# Designing a minibinder against an SRPBCC domain protein

The target is an SRPBCC domain-containing protein from Flavobacteriales, and the sequence used may represent only one domain of it. Its binding site spans an exposed β-strand, the neighboring loops and one face of a helix.

Target sequence: MNFRISQYGALAMLIYLVSSCHTKPQKETDVNKLEKQKVIELEKNHWQTYTSIVINAPLEEVWNTLTDWDNISDWSSTLKNIEGERFNHGKVVVSYFVNGNVYETDHNFIYTENIEFGWSDPMEGTFSGLTDNHRFRVEKISDNQTLFVQVDDFKGKGDEISAREVANQTIKFFPTFNQELKKEVENKTGYNKK

Starting binder, 91 residues: MKPKHYRFPPSLFLSIMMFIGKAMETDSEEELKEVMLKEVERLIKKGVLLGEGEGESLEEVMEEIKKENEGEDPIIVYQRILSEYIKRNLR

Structure prediction before any mutation:
């Protein structure tokens, strides 16, 4: 078996198992109940890939790490960088690490300071009638805890592939990015030295 | 050894990620090859991938793709087919 697919599948499964084994609920806070990995039908022809992770750092530290778009590859194994018009409604090129190569993709950028960034793109041609709305979002839990949300809203009745099927496949790829961001921010802010 | 750089529109990038996601669901190379070939055929029918020029049927194009890529990793084949489409359409 020489498929890199088995490597990706094994990685995704390992992450789920490790997360389950290492989380203990804290009776007083229940912050880990905020960590989710699910596919949700929000309304007809609108499916969402929703993932979230608690990062034990102030929102500003998470946001500053997340938006250092030239240096994402210092900590991410899946996203290399974002170049171009890095402002709301700008045109950017997002570079990804996929199967040992770099995939560069043009995107219509969305940006709201200290809340979220991402892209919204029609999937015309390949999945005509489908839009992909990908977001990286920060939400304050407390002065020292941030909820990071990586979410993708697939809207529309695609040709031969439904928004549901797209969402079910994309959820497999978000957890690695989320865990690597958490690790980087928590190391950088000294949380893991406690 | 040196990573290659590919530039794809978002719709084709999503197609690649969808294909990789489907591949995580099976250990069968033969099954995955069938999924890949059906997707290529779909994209040719939609005009997203250009088939051969005048005089070739879809069946003839699909047979050429099967023959030229026999024994290769379906993910690598799919990546190459999409990459060649981009080169043709960016000239």
């Amino acid at each position: 078996m020489n498929f890199r697919i088995s490597q990706y599948g094994a990685l995704a499964m390992l992450i789920y198992l490790v997360s389950s084994c290492h989380t203990k609920p804290q009776k007083e806070t229940d912050v880990n109940k905020l960590e989710k990995q699910k596919v949700i039908e929000l309304e007809k022809n609108h499916w969402q890939t929703y993932t979230s992770i608690v990062i034990n750092a102030p929102l500003e530290e998470v946001w500053n790490t997340l938006t250092d778009w030239d240096n994402i590859s210092d900590w991410s194994s899946t996203l290399k960088n974002i170049e171009g018009e890095r402002f709301n409604h700008g045109k950017v090129v997002v570079s990804y690490f996929v199967n040992g190569n770099v995939y560069e993709t043009d995107h219509n950028f969305i940006y709201t300071e200290n809340i979220e960034f991402g892209w919204s793109d029609p999937m015309e041609g390949t999945f005509s009638g489908l839009t992909d709305n990908h977001r990286f979002r920060v939400e304050k839990i407390s002065d020292n805890q941030t909820l990071f949300v990586q979410v993708d809203d697939f809207k529309g009745k695609g040709d031969e592939i439904s928004a549901r099927e797209v969402a079910n496949q994309t959820i497999k790829f978000f957890p690695t990015f989320n865990q690597e961001l958490k690790k980087e921010v928590e190391n950088k802010t000294g949380y893991n030295k406690k | 050894m040196k990573p290659k750089h590919y530039r794809f529109p978002p719709s084709l990038f999503l197609s690649i990620m969808m294909f990789i996601g489907k591949a995580m669901e099976t250990d069968s190379e033969e099954e995955l090859k069938e999924v890949m070939l059906k997707e290529v055929e779909r994209l040719i029918k939609k005009g997203v991938l250009l088939g051969e020029g005048e005089g070739e049927s879809l069946e003839e194009v699909m047979e050429e793709i099967k023959k030229e890529n026999e024994g290769e990793d379906p993910i690598i084949v799919y990546q190459r087919i999409l990459s060649e489409y981009i080169k043709r359409n960016l000239r």

All structures and outcomes here were computed, so every change in binding is a prediction rather than a measurement.

In the starting model, the binder's first strand paired with the target strand around Val102 and Glu104. Its first helix lay across target Tyr103, Phe127 and Phe173, its second met the loops carrying Thr126 and Glu160, and its fourth reached Tyr103. Each candidate was made from the best design so far, called the parent sequence, and compared with it. Replacements always refer to the binder.

## 1. E52P

E52P was predicted to stabilize the complex and became part of the parent sequence. Position 52 lay in a binder loop, where neither glutamate nor proline made lasting contact with the target, so the contacts did not explain the gain. Proline restricts backbone motion and may have steadied the loop.

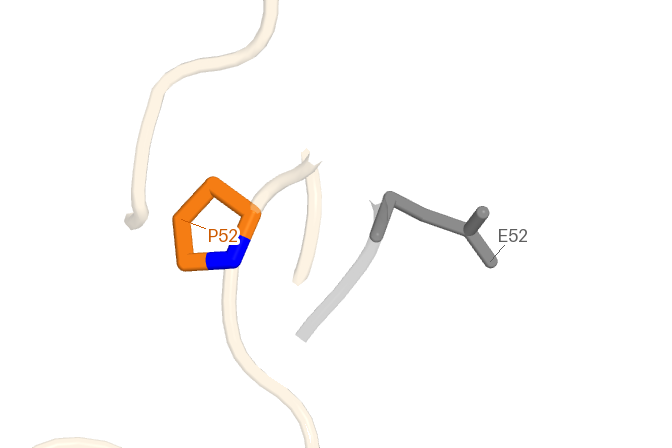
E52P with the old binder overlaid on the new pose, old side chain gray and new orange; target residues, blue in the close-ups, are too distant to appear here. Only one of the repeated predictions is pictured each time, with dashes for its possible hydrogen bonds; the text follows the consensus of the predictions, so the two can differ.

## 2. K4Y, R7I and G21L

The candidate carrying K4Y, R7I and G21L ranked far worse and was discarded. It could not be placed reliably on the target, leaving only the parent's contacts to reason from. In the binder's first strand, Lys4 had made backbone hydrogen bonds to target Asn101 and Val102, while Arg7 had rested against Glu104 and formed a salt bridge with Asp106. In the first helix, the backbone of Gly21 had bonded to target Lys172.

Isoleucine cannot keep a salt bridge, and the larger side chains at 4 and 21 may have fitted poorly, but no single replacement could be blamed.

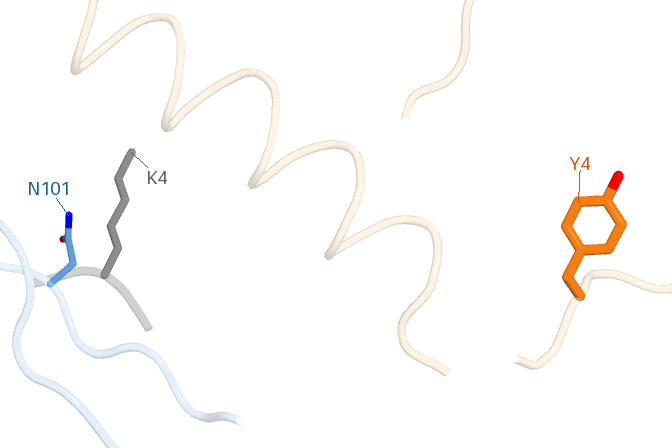
K4Y overlaid on the parent's pose, beside target Asn101.

## 3. K46Y

With K46Y, the design came out behind in the prediction, and lysine was retained. From the binder's second helix, Lys46 had touched target Gly125 and formed salt bridges with Asp159 and Glu160. Tyrosine hydrogen-bonded to Asp159 and leaned against Glu160, but carried no charge to pair with either. Binder Arg42 also lost its salt bridge to Glu160. The likely lesson was that this acidic loop suits a positive partner better than a neutral ring.

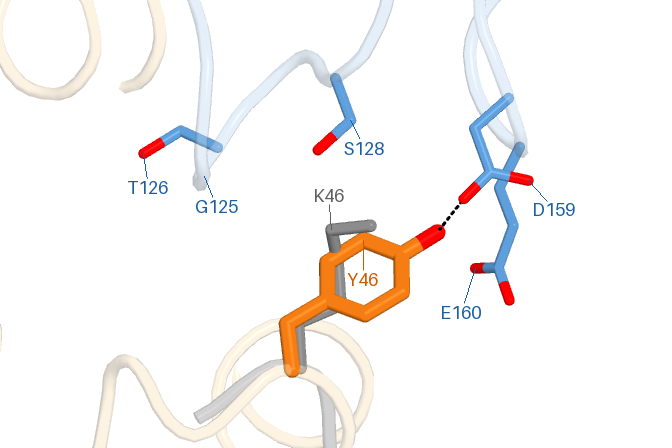
K46Y with target Gly125, Thr126, Ser128, Asp159 and Glu160.

## 4. P9N, I16T and E25Q

Together, P9N, I16T and E25Q were predicted to destabilize the complex greatly, and none was kept. The model gave no dependable placement for this candidate. In the parent, binder Pro9, in the loop before the first helix, had only grazed target Thr105. Within that helix, Ile16 had lain against target Tyr103, and Glu25 had made a hydrogen bond to Gln169 and a salt bridge with Lys172.

Threonine offers less nonpolar surface to an aromatic ring, and glutamine lacks glutamate's charge. Either loss, or a loosening of the loop, could have contributed.

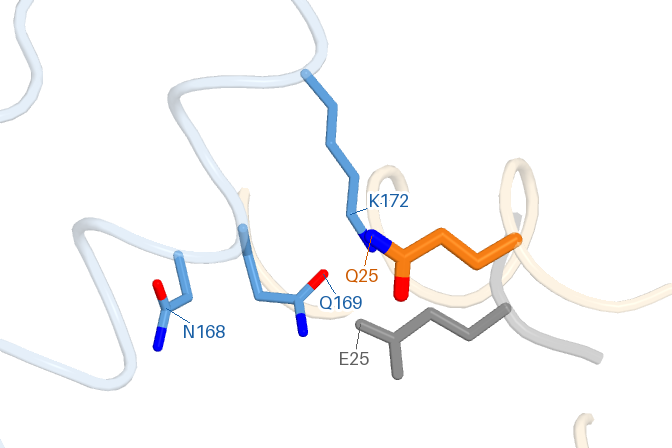
E25Q overlaid on the parent's pose, with target Asn168, Gln169 and Lys172.

## 5. Y6H, S11T and I75L

Y6H, S11T and I75L left the ranking about where it was, so the parent sequence stood. In the binder's strand, His6 reproduced the contacts of Tyr6 with target Asn101 and Tyr103, along with its backbone pairing to Val102 and Glu104. Thr11 in the first helix met target Met123 as serine had, and Leu75 in the fourth remained only marginally in touch with Asn99. Binder Lys46 lost its salt bridge to Glu160, among other small shifts. Similar side chains seemed able to do the same jobs at these positions.

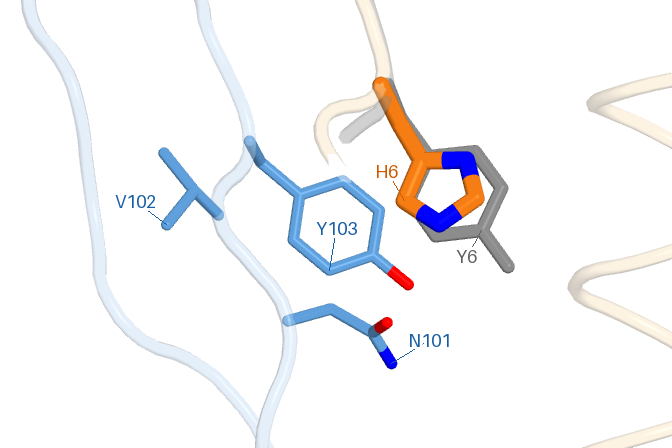
Y6H beside target Asn101, Val102 and Tyr103.

## 6. P10S, S15A and E72N

The combination of P10S, S15A and E72N came out far ahead in the prediction, and all three joined E52P in the parent sequence. At the start of the binder's first helix, Pro10 had sat against target Thr105, His107 and Asp121. Ser10 instead made a backbone hydrogen bond to Thr105. Nearby, binder Phe8 gained a backbone bond to Thr105, Arg7 reached Val93 and Ser11 settled against Thr126. Further along the helix, Ala15 kept serine's contact with target Phe127. Loop position 72 had no persistent target contact before or after.

Serine has the backbone NH that proline lacks, which may have let this junction sit more closely against the target strand. Alanine favors helices and plausibly suited the nonpolar Phe127 ring. Because the replacements arrived together, the gain could not be assigned to any one.

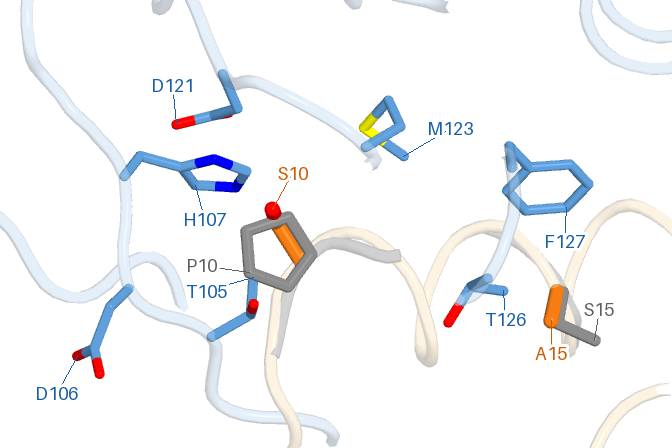
P10S and S15A with target Thr105, His107, Asp121, Met123, Thr126 and Phe127.

## 7. I76V

I76V made no appreciable difference to the prediction and was not adopted. Valine, one carbon smaller than isoleucine, still touched target Asn99 from the binder's fourth helix. The backbone bonds from binder Phe8 and Ser10 to Thr105 disappeared without an evident penalty, which cautioned against treating them as the whole explanation for the previous gain.

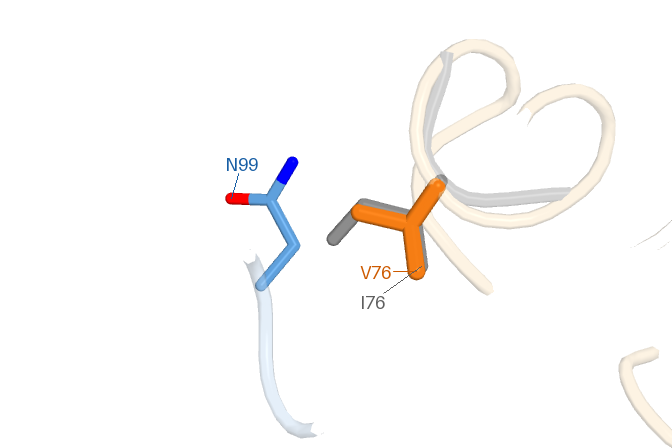
I76V next to target Asn99.

## 8. F8V, G21R and K46R

The candidate with F8V, G21R and K46R ranked level with the parent sequence, which stayed in place. In the binder's strand, Val8 preserved the backbone pairing with target Glu104 but lost phenylalanine's contact with Tyr103 and the bond to Thr105. Arg21 gave up glycine's backbone bond to target Lys172 and lay along Lys172 and Phe173, bringing two positive charges close together. Arg46 kept lysine's salt bridge with Asp159, added one with Glu160, and hydrogen-bonded to Gly125 and Ser128.

Gains at the acidic loop may have offset losses elsewhere. Since arginine was accommodated at 21, bulk at that position was unlikely to be the sole problem in candidate 2.

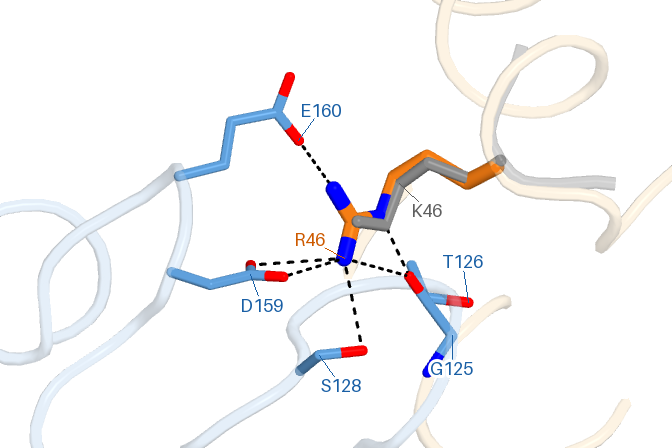
K46R among target Gly125, Thr126, Ser128, Asp159 and Glu160.

## 9. L12N, I20P and E25M

L12N, I20P and E25M put the design far behind in the prediction and were dropped. No trustworthy bound arrangement emerged. All three lay in the binder's first helix, where Leu12 had just brushed target Thr126, Ile20 had rested on Phe173, and Glu25 had engaged Gln169 and Lys172.

Proline in mid-helix breaks backbone hydrogen bonding, making I20P a plausible cause. As in candidate 4, however, the negative charge at 25 was also removed, and the effects could not be separated.

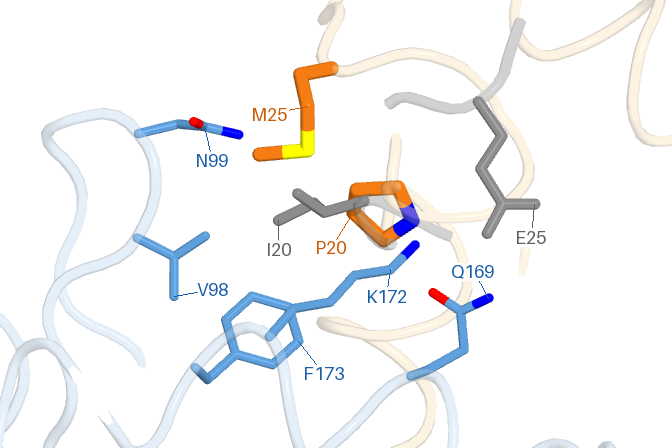
I20P and E25M overlaid on the parent's pose, with target Val98, Asn99, Gln169, Lys172 and Phe173.

## 10. R7H, M17I and R80T

Predicted binding was essentially unchanged by R7H, M17I and R80T, and they were not carried forward. In the binder's strand, His7 stayed against target Val93 and Glu104, exchanging arginine's salt bridge with Asp106 for hydrogen bonds to Glu104 and Asp106. Ile17 in the first helix kept methionine's contact with target Phe173 but no longer reached Val98. Thr80 in the fourth helix bonded to target Asn101, as arginine had. A polar partner at 7 thus appeared adequate for this acidic stretch, even without a full charge.

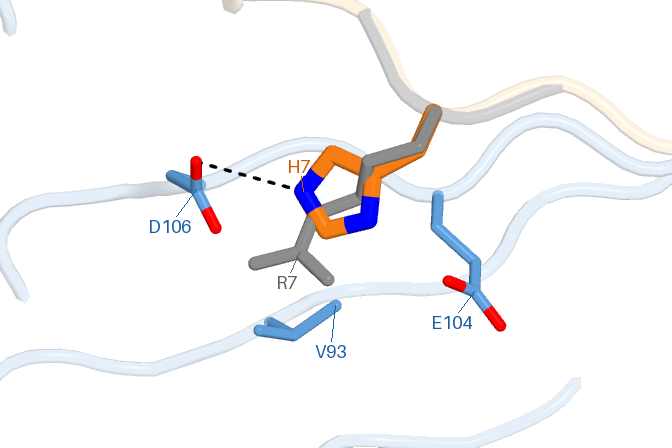
R7H with target Val93, Glu104 and Asp106.

## 11. H5V, P9S and G21A

A candidate combining H5V, P9S and G21A ranked neither better nor worse, leaving the parent sequence as it was. Val5 in the binder's strand retained histidine's contact with target Val102 and added Glu104. Ser9, like proline, scarcely met Thr105. Ala21 lost glycine's backbone bond to Lys172 but set its methyl group against target Gln169 and Phe173. These modest exchanges, with the loss of the binder's backbone bonds to Thr105, apparently balanced out.

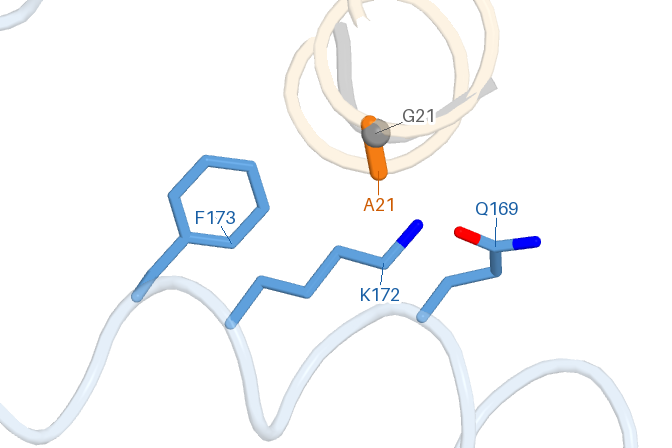
G21A beside target Gln169, Lys172 and Phe173.

## 12. Y6Q, S11Y and R42H

Y6Q, S11Y and R42H ranked much worse as a set and were rejected. In the binder's strand, Gln6 kept the backbone pairing with target Glu104 but lost the pairing with Val102 and tyrosine's contacts with Asn101 and Tyr103. In the first helix, Ser11 had fitted against target Met123 and hydrogen-bonded to Thr126, whereas Tyr11 lay against Glu124 and Gly125. In the second, His42 made only a hydrogen bond to Glu160, giving up arginine's salt bridge there and its contacts with Thr126 and Ile161.

Several parts of the interface were disturbed at once. Read alongside candidate 5, this suggested, without proving, preferences for a ring at 6 and a small residue at 11.

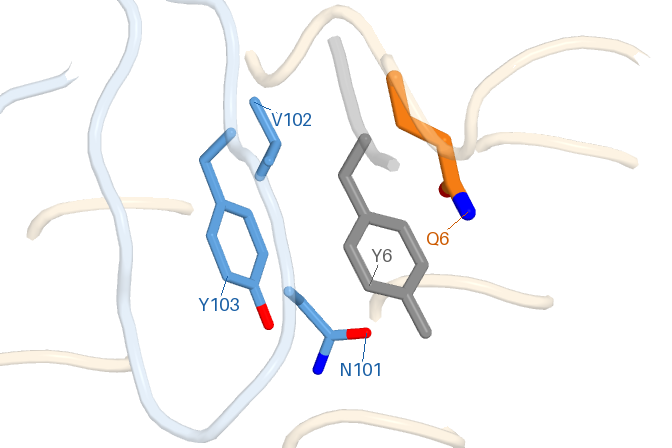
Y6Q beside target Asn101, Val102 and Tyr103.

## 13. Q79T

Q79T came out even with the parent sequence in the prediction and was set aside. From the binder's fourth helix, Gln79 had hydrogen-bonded to target Asn99, Tyr103 and the backbone of Val98. Of these partners, the shorter threonine reached only Asn99, while binder Arg80 gained a bond to the backbone of Gly100. Glutamine's wider network therefore seemed dispensable.

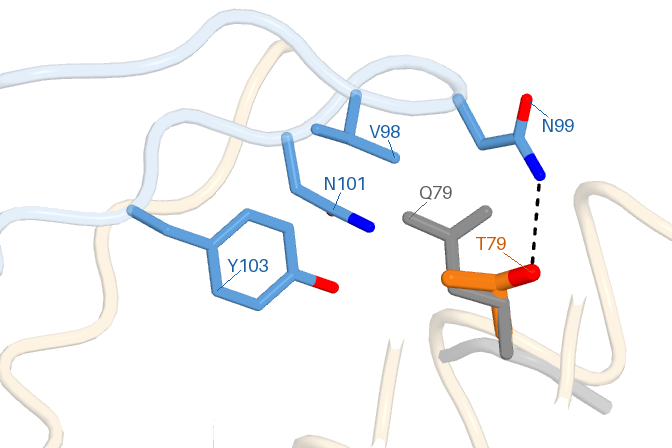
Q79T with target Val98, Asn99, Asn101 and Tyr103.

## 14. H5R, G21A and E25D

The ranking held steady with H5R, G21A and E25D, and none was taken up. Arg5 in the binder's strand kept the contact with target Val102 and gained a salt bridge with Glu104, but approached the like-charged target Lys80. In the first helix, Ala21 touched Gln169 and Phe173, this time preserving the backbone bond to Lys172. Asp25 lost glutamate's hydrogen bond to Gln169 but maintained the salt bridge with Lys172, consistent with charge mattering more than length there.

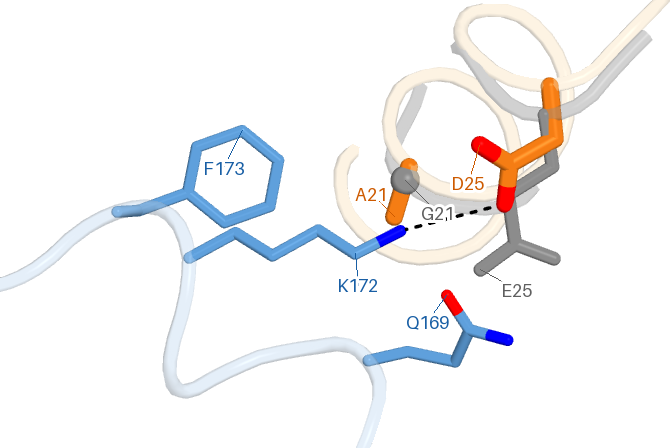
G21A and E25D facing target Gln169, Lys172 and Phe173.

## 15. L14M

L14M had no clear effect on predicted stability, so leucine stayed. From the binder's first helix, Leu14 had nestled among target Met123, Phe127 and Val166. The longer methionine kept these neighbors and also reached Phe154, while binder Ser11, Met18 and Met24 each loosened their contact with the target. This hydrophobic pocket appeared to accept either side chain, with no reward for the extra reach.

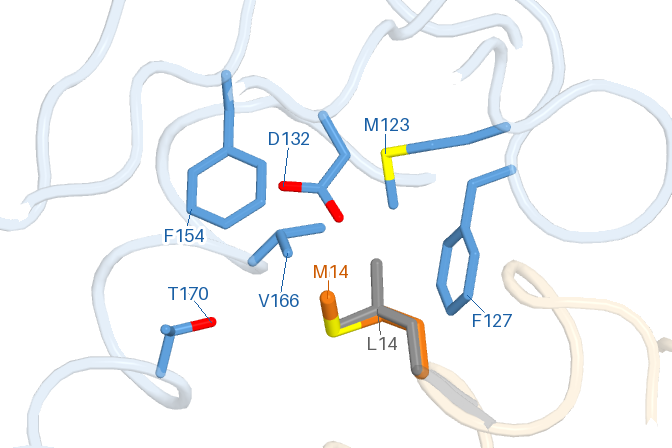
L14M with target Met123, Phe127, Asp132, Phe154, Val166 and Thr170.

## The final design

The best design overall was candidate 6, carrying P10S, S15A, E52P and E72N. It ranked far better than the starting binder, and its interface was modelled with confidence.

Final sequence: MKPKHYRFPSSLFLAIMMFIGKAMETDSEEELKEVMLKEVERLIKKGVLLGPGEGESLEEVMEEIKKENEGNDPIIVYQRILSEYIKRNLR

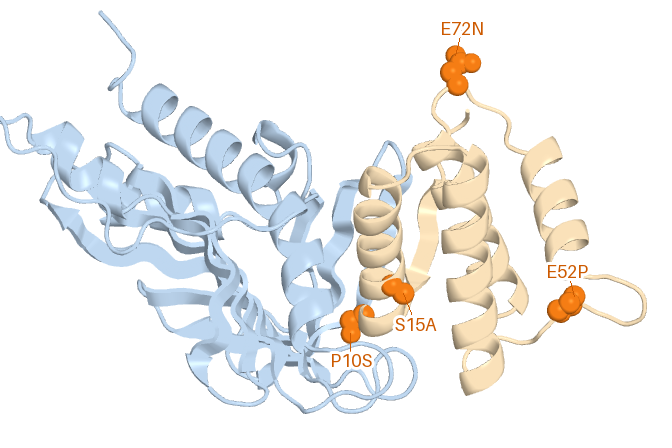
The final complex, with the target pale blue, the binder pale orange and the side chains that differ from the start as orange spheres.

## What the predictions favor

The predictions favored a binder strand whose residues 4 to 8 pair with target Val102 and Glu104, with a ring at 6 and a positive or hydrogen-bonding side chain at 7 facing Asp106. The first helix supplied the hydrophobic center: binder Phe13 and Ile16 against target Tyr103, leucine or methionine at 14 near Met123 and Val166, and Met17, Met18, Ile20 and Met24 across Val98, Phe127 and Phe173. The best model had small residues at 10, 11 and 15, although their separate contributions were unresolved. Away from the interface, proline was favored at 52.

Around that center, the models favored complementary charge, with lysine or arginine at 46 and arginine at 42 toward target Asp159 and Glu160, and an acidic residue at 25 toward Lys172. Positions 5, 76 and 79 tolerated the alternatives tried.

The clearest thing to avoid was trading the positive charge at 46 for tyrosine. Proline in the middle of the first helix, a neutral residue at 25, a bulky one at 11, glutamine at 6, isoleucine at 7, threonine at 16 and histidine at 42 also deserve caution, though each appeared only alongside other replacements in candidates predicted to bind much more weakly.